# Interface replacements in a minibinder against a DinB family protein

The target is a DinB family protein.

Target sequence: MSEKSDLLRHFLASIAYHATKAIKDAPGCYQELDIGKGVRTPREILHHITGVLSYAHSFYEHYDTTYFEDKPWDGEVKHFYETLANLDRSLSEKRQGEVTEEQLLQGPLSDSMAHIGQLLMLRRLAGSPVPSENFIYADIRRGVVGPDQPEPVAPDEKP

Starting binder sequence: MFKLNTVKEMKEYIEELVKEIPDEREIRRSVYYALIESDLSQKEIKEVLKILERKLKEKEKENQ

The two are predicted to dock like this:
């Protein structure tokens, strides 16, 4: 396993950590919050994140067309974690991909993190802000890409 | 990647990909990504996917 693949897998774990902060304990009104102005709802944003991760995974394995099926929030959450886990597994197995690690980092992985920022902003707009933390100390571990994420090590006092 | 907003635009894109790209997997990835970036409705996405499969089958026959 290359050092680049290990670093990308750590970034996948970071995606899981940040996304889980947005998803965990979200109130029911969050899922379909529509603020207008062409802004996607949280469910639609999570659907899109899963899409770009599925695209990244397609450079390693067969594309899963079930991504395009419209799903309620719980289904979108499940599909997000499944897709992230599939991509992590492909990287851990050093499968021959049709894309470089740099392309994955600059493209779909960075795009996913940017959209997670949108999910976090919408938590505040829904009246349920996520507390900040100093992420340099976060207990993010390669291979840990599921919904069970550790509590913040260095949380901020104010959300 | 440019944003395609109609089934007609997606069909034209598929037709270009089929001509230019020999690898079916690459064609599929390109179309799937364009759909991910689009504002097409669920119904329109299903229509584009049907067009894609038909064009790929036509391409396979031409190579026999």
């Amino acid at each position: 396993m290359s050092e680049k693949s290990d670093l990308l897998r750590h970034f996948l774990a970071s995606i899981a950590y940040h996304a889980t902060k947005a998803i965990k304990d979200a109130p029911g009104c969050y899922q379909e919050l529509d603020i207008g102005k062409g802004v996607r709802t949280p469910r639609e944003i999570l659907h899109h994140i899963t899409g770009v991760l599925s695209y990244a995974h397609s450079f390693y394995e067969h594309y899963d067309t079930t991504y395009f099926e419209d799903k309620p929030w719980d289904g979108e959450v499940k599909h997000f974690y499944e897709t992230l886990a599939n991509l992590d597994r492909s990287l851990s197995e050093k499968r021959q991909g049709e894309v470089t690690e740099e392309q994955l980092l600059q493209g779909p992985l960075s795009d996913s993190m940017a959209h997670i920022g949108q999910l976090l902003m919408l938590r505040r707009l829904a009246g349920s802000p996520v507390p900040s933390e100093n992420f340099i100390y976060a207990d993010i571990r390669r291979g840990v890409v599921g919904p069970d994420q550790p509590e913040p090590v260095a949380p901020d006092e104010k959300p | 990647m440019f944003k395609l907003n109609t089934v007609k635009e997606m069909k034209e894109y598929i037709e270009e990909l089929v001509k230019e790209i020999p690898d079916e997997r690459e064609i599929r990835r390109s179309v799937y990504y364009a759909l991910i970036e689009s504002d097409l409705s669920q119904k329109e996405i299903k229509e584009v996917l049907k067009i894609l499969e038909r064009k790929l089958k036509e391409k396979e026959k031409e190579n026999q």

All structures and changes in binding described here come from prediction, not experiment.

## Y32V and L49Y

What is modeled here is Y32V with L49Y, and the pair appears to impair binding relative to the starting design, which remains the baseline. Originally, binder Tyr32 in helix 2 rests against target Tyr63, Thr65 and Phe68, while binder Leu49 in helix 3 also meets that phenylalanine. The variant cannot be placed reliably, perhaps because valine covers too little of this aromatic patch or tyrosine crowds it.

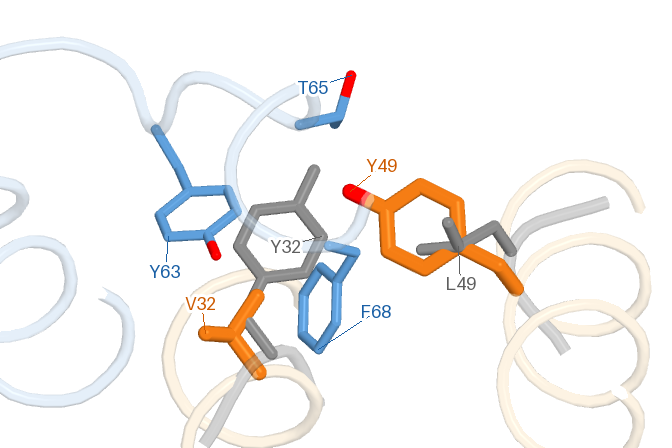
Y32V and L49Y near target Tyr63, Thr65 and Phe68, with old side chains gray, new ones orange and target residues blue. Here and below, any dashes link polar atoms that lie close in one sampled model; a bond that most other predictions lack is treated as absent in the text.

## R29T, Y32L, I36M and I45M

This variant is predicted to be far less able to bind, and its position is uncertain. In the baseline, binder Arg29 forms a salt bridge with target Glu98 and hydrogen-bonds to the backbone of target Ser58. Binder Tyr32, Ile36 and Ile45 all touch target Phe68, so polar and nonpolar contacts are at stake together.

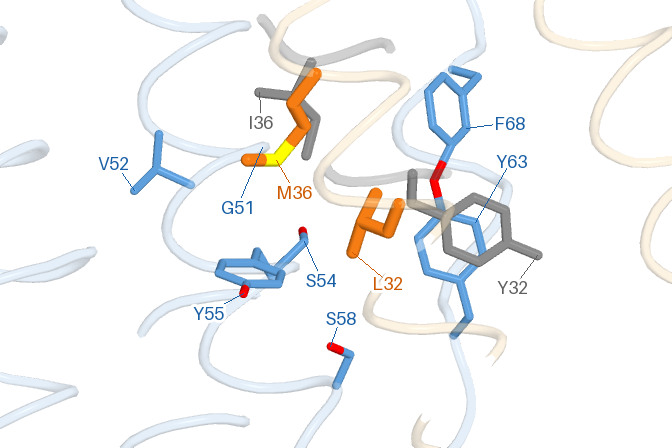
I36M and Y32L near target Gly51, Tyr63 and Phe68.

## R29N and Y33M

With R29N and Y33M in place, the modeled binder falls far short of the baseline and has no dependable pose. Asparagine lacks the charge and reach of binder Arg29, and methionine removes the ring that binder Tyr33 lays against target Tyr55. Either loss could matter.

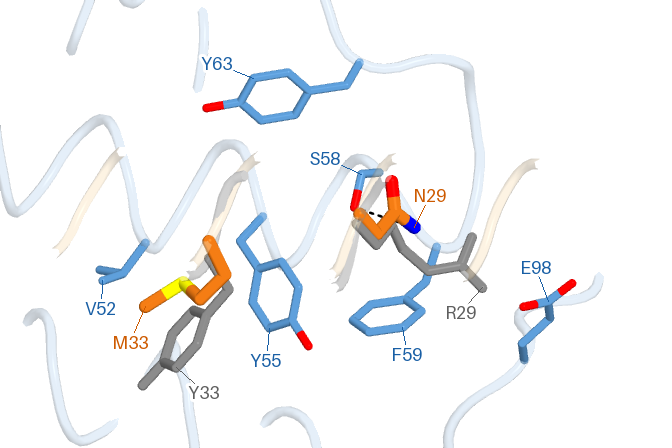
R29N and Y33M near target Tyr55, Ser58 and Glu98.

## D23H, I36S, E37L and Q42Y

The prediction for these replacements is a large setback, with no clear binding arrangement. Removing binder Asp23 and Glu37 should ease repulsion from target Glu98 and Asp111, respectively. Any benefit may be outweighed by losing binder Ile36, which covers target Gly51, Tyr67 and Phe68, or binder Gln42, which hydrogen-bonds to the target's Phe68 backbone.

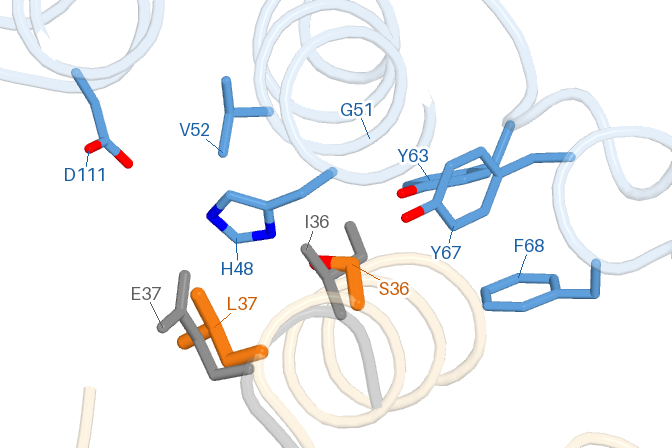
I36S and E37L near target Gly51, Tyr67 and Asp111.

## Y32F

The Y32F variant's predicted affinity rises above the baseline. The binder's ring keeps target Tyr63 and Phe68, leaves Thr65, and gains Ser54, Tyr55 and Tyr67. Binder Arg29 also picks up target Tyr55. Without a hydroxyl to accommodate, the ring probably settles more snugly among the target's aromatic side chains. This variant becomes the baseline.

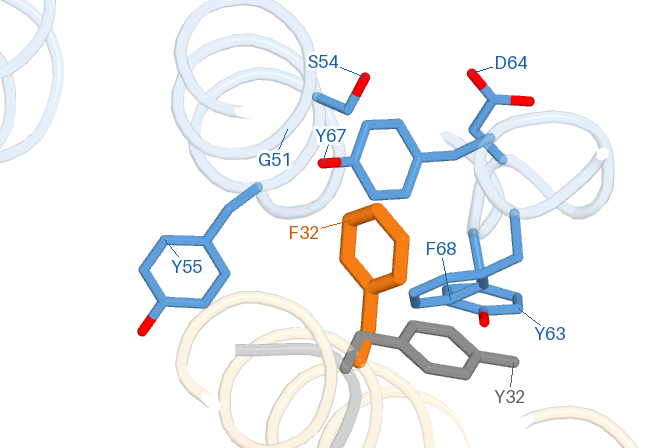
Y32F among target Ser54, Tyr55, Tyr63, Tyr67 and Phe68.

## R25P and Y33F

Modeled together, R25P and Y33F appear to weaken binding. Binder Arg25 in helix 2 pairs with target Glu98 and hydrogen-bonds to the target's Ser58 backbone. Proline makes no lasting contact, and binder Arg29 loses its own bond to that backbone. Binder Phe33 still meets target Tyr55, although its effect cannot be separated from the proline's.

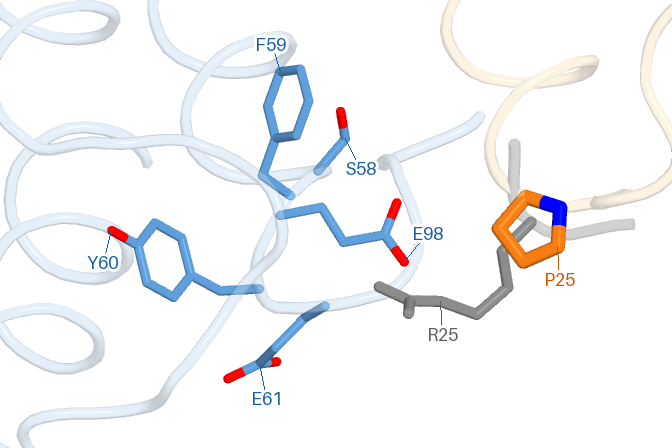
R25P near target Ser58 and Glu98.

## R25H and Y33F

The R25H and Y33F variant is expected to be less able to bind the target. Binder His25 lies against target His62 in place of the arginine's salt bridge and hydrogen bond, while binder Phe33 retains target Tyr55. Added packing by binder Ile36 and Leu49 apparently does not compensate for the replacements.

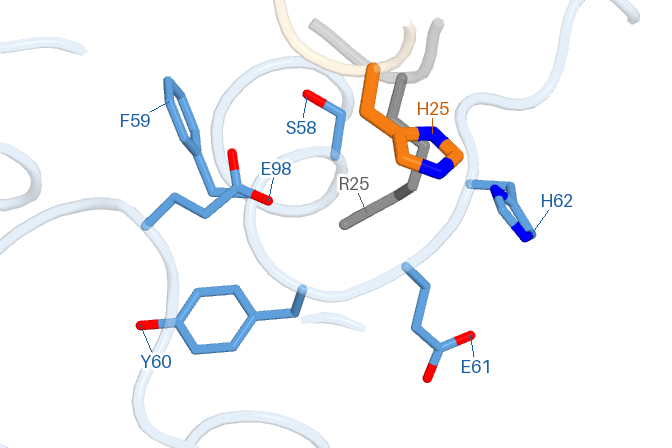
R25H near target Ser58, His62 and Glu98.

## I36A and E37S

With I36A and E37S, the binder is predicted to underperform the baseline badly, and no reliable pose emerges. Serine removes a negative charge near target Asp111, but alanine is probably too small to fill the space binder Ile36 occupies against target Gly51 and Tyr67. A glycine leaves a hollow on a helix surface that a bulky partner can fill.

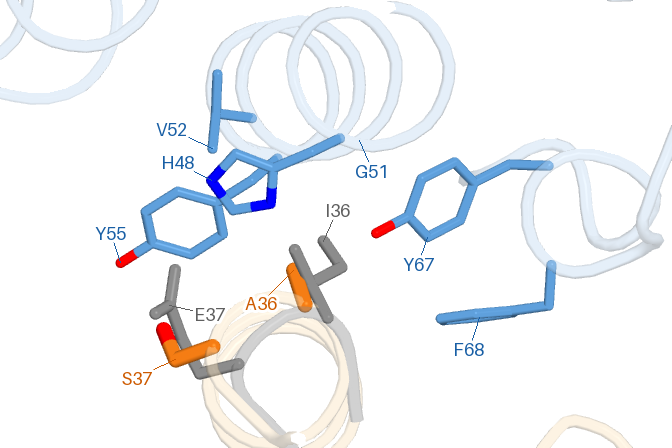
I36A and E37S near target His48, Gly51 and Tyr67.

## R29P

The computed result for R29P is a large setback. Proline still touches target Tyr55, Ser58 and Phe59, but the Glu98 salt bridge and Ser58 backbone bond are gone. Binder Arg25 loses its backbone bond too, and binder Glu26 now sits near the like-charged target Glu98. Proline may also strain helix 2.

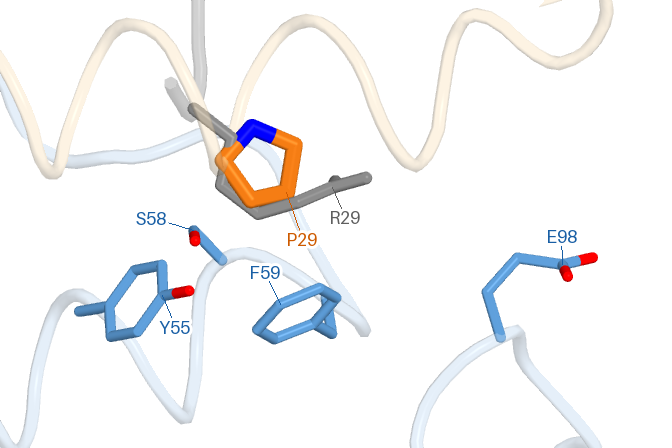
R29P near target Tyr55, Ser58, Phe59 and Glu98.

## K8E, Y13F, E26P and Y33F

This variant's predicted affinity sinks far below the baseline. Binder positions 8 and 13 in helix 1 and 26 in helix 2 have no stable target contact before or after, and binder Phe33 keeps target Tyr55. The binder shifts on the target, but the contacts do not explain the loss.

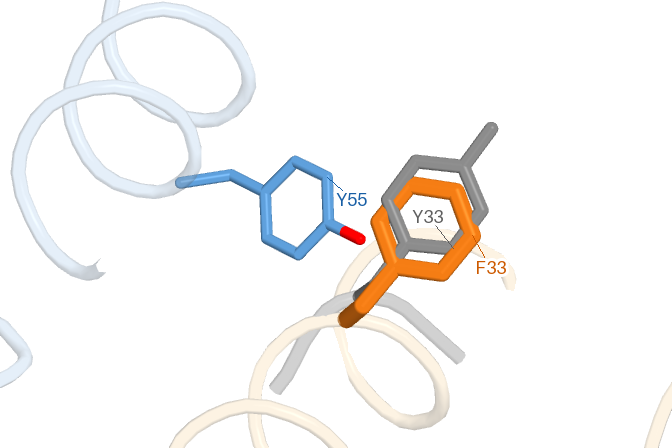
Y33F beside target Tyr55.

## R25Q

Modeled alone, R25Q appears to leave binding about the same, and it is not carried forward. Glutamine only grazes target His62, giving up the bonds to target Ser58 and Glu98, and binder Arg29 slips off target Tyr55. The binder's Arg25 salt bridge therefore seems dispensable. The earlier losses at this position may instead reflect proline and histidine themselves, or the accompanying Y33F.

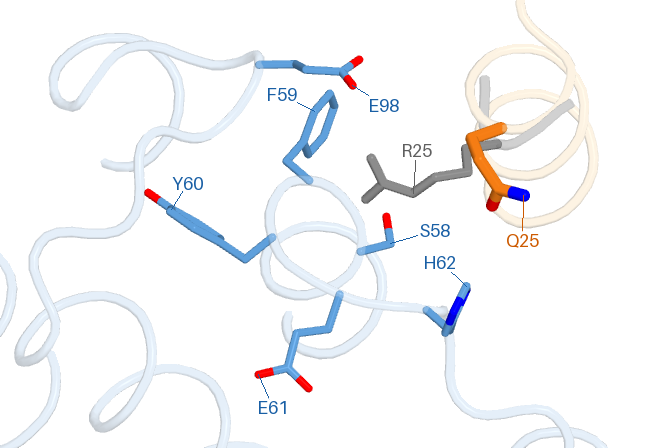
R25Q near target Ser58, His62 and Glu98.

## R29Q

R29Q is predicted to leave the binder far less able to bind. Glutamine hydrogen-bonds to target Ser58 and touches Phe59, but loses the target's Tyr55 and the Glu98 salt bridge. Since glutamine suits a helix, this points to the charge and length of binder Arg29 as important.

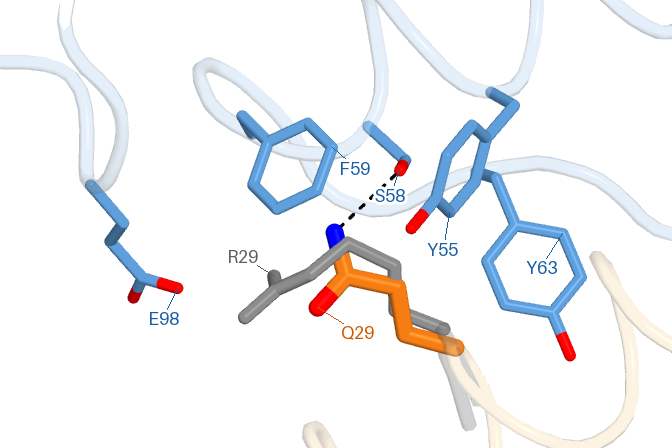
R29Q near target Tyr55, Ser58, Phe59 and Glu98.

## R28A and Q42K

With R28A and Q42K in place, the binder is predicted to outbind the baseline, and both replacements are kept. Binder Lys42 in helix 3 trades a hydrogen bond to the target's Phe68 backbone for packing and a salt bridge with target Asp70. Binder Ala28 touches target Tyr63, as the arginine did. The new charge pair is a plausible cause, though neither replacement is tested alone.

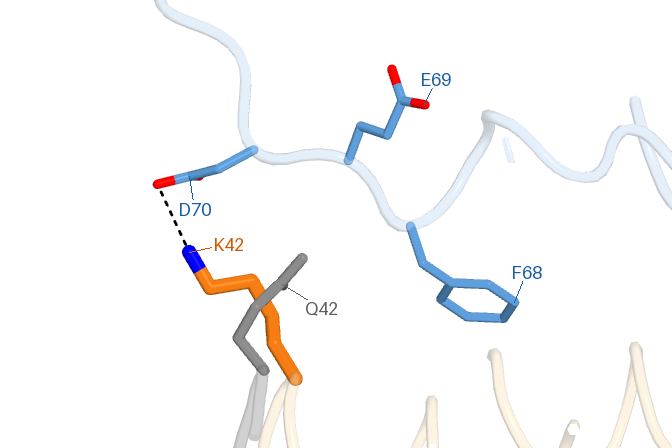
Q42K near target Phe68, Glu69 and Asp70.

## F32Q and L35I

In predicted terms, F32Q with L35I is a large setback. Binder Gln32 hydrogen-bonds to target Ser54 and keeps target Tyr63 and Phe68, but loses Tyr55 and Tyr67. Binder Ile35 meets target Phe68 as leucine did. The likelier cause is a polar amide replacing a ring in aromatic surroundings.

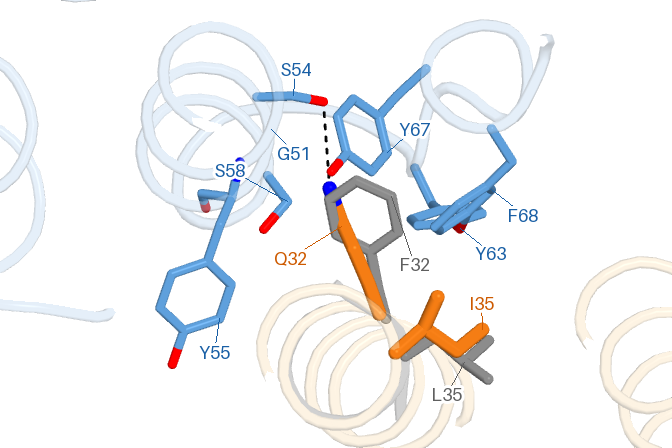
F32Q and L35I near target Ser54, Tyr55, Tyr67 and Phe68.

## R29L, I36V, K42H and L52V

The computed affinity of this variant drops far below the baseline. Binder Leu29 still packs against the target but cannot pair with its Glu98, and binder His42 exchanges the salt bridge to target Asp70 for a bond to the target's Phe68 backbone. Binder Val36 keeps the isoleucine's partners, while binder Val52 loses a faint contact with target Tyr63. The missing salt bridges probably matter most.

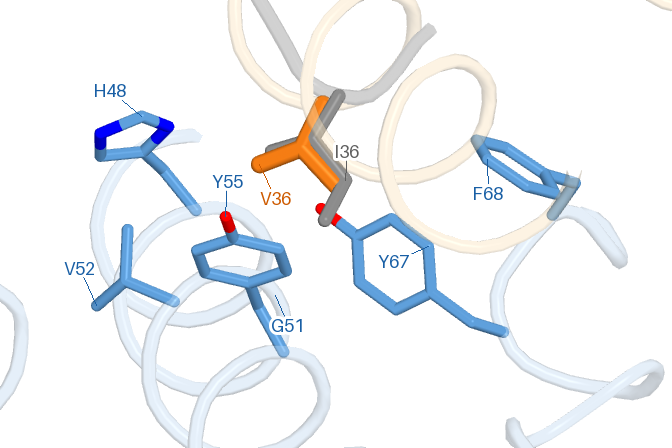
I36V near target Gly51 and Tyr67.

## K8E, M10L, A34V and I45A

Modeled together, these replacements appear to enhance binding, and all are kept. Binder positions 8, 10 and 34 make no consistent target contact, and binder Ala45 still meets target Phe68. Binder Arg25 gains a bond to the target's Glu61 backbone, and binder Lys42 reaches target His47, though it also nears the like-charged Arg43. Binder Arg29 loses its bond to the target's Ser58 backbone. The helices may settle differently, but no single replacement can take the credit.

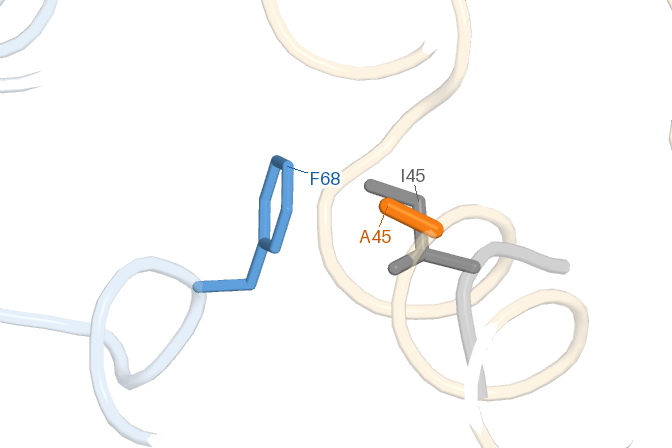
I45A beside target Phe68.

## Resulting design

The best design carries K8E, M10L, R28A, Y32F, A34V, Q42K and I45A. It is predicted to bind far better than the starting design, with a confidently modeled interface.

Final binder sequence: MFKLNTVEELKEYIEELVKEIPDEREIARSVFYVLIESDLSKKEAKEVLKILERKLKEKEKENQ

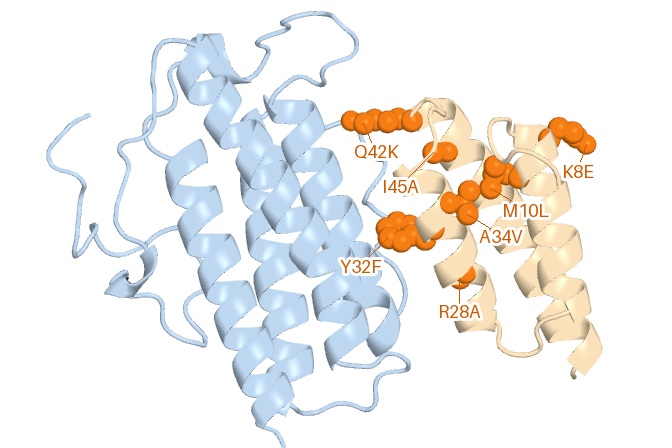
The final complex, with the target pale blue, the binder pale orange and side chains that differ from the start as orange spheres.

## What the target wants from a binder

The predictions favor a nonpolar face on binder helix 2 against the target's Tyr55, Tyr63, Tyr67 and Phe68. Phenylalanine is the best residue tried at binder position 32, supported by bulky Ile36 over target Gly51 and by Tyr33 against target Tyr55. Binder Leu35, Ala45, Leu49 and Leu52 extend this surface.

At the edges, the predictions favor long, positive side chains facing acidic target loops. Binder Arg29, paired with target Glu98, has the clearest support. Binder Lys42 probably helps by pairing with target Asp70, and binder Lys46 meets target Glu69. Binder position 25 tolerates glutamine.

The predictions disfavor removing the arginine at binder position 29. Variants with a nonaromatic residue at 32, a smaller one at 36, a replacement for Tyr33 or a proline in helix 2 also fare worse, although most of that evidence comes from combined replacements.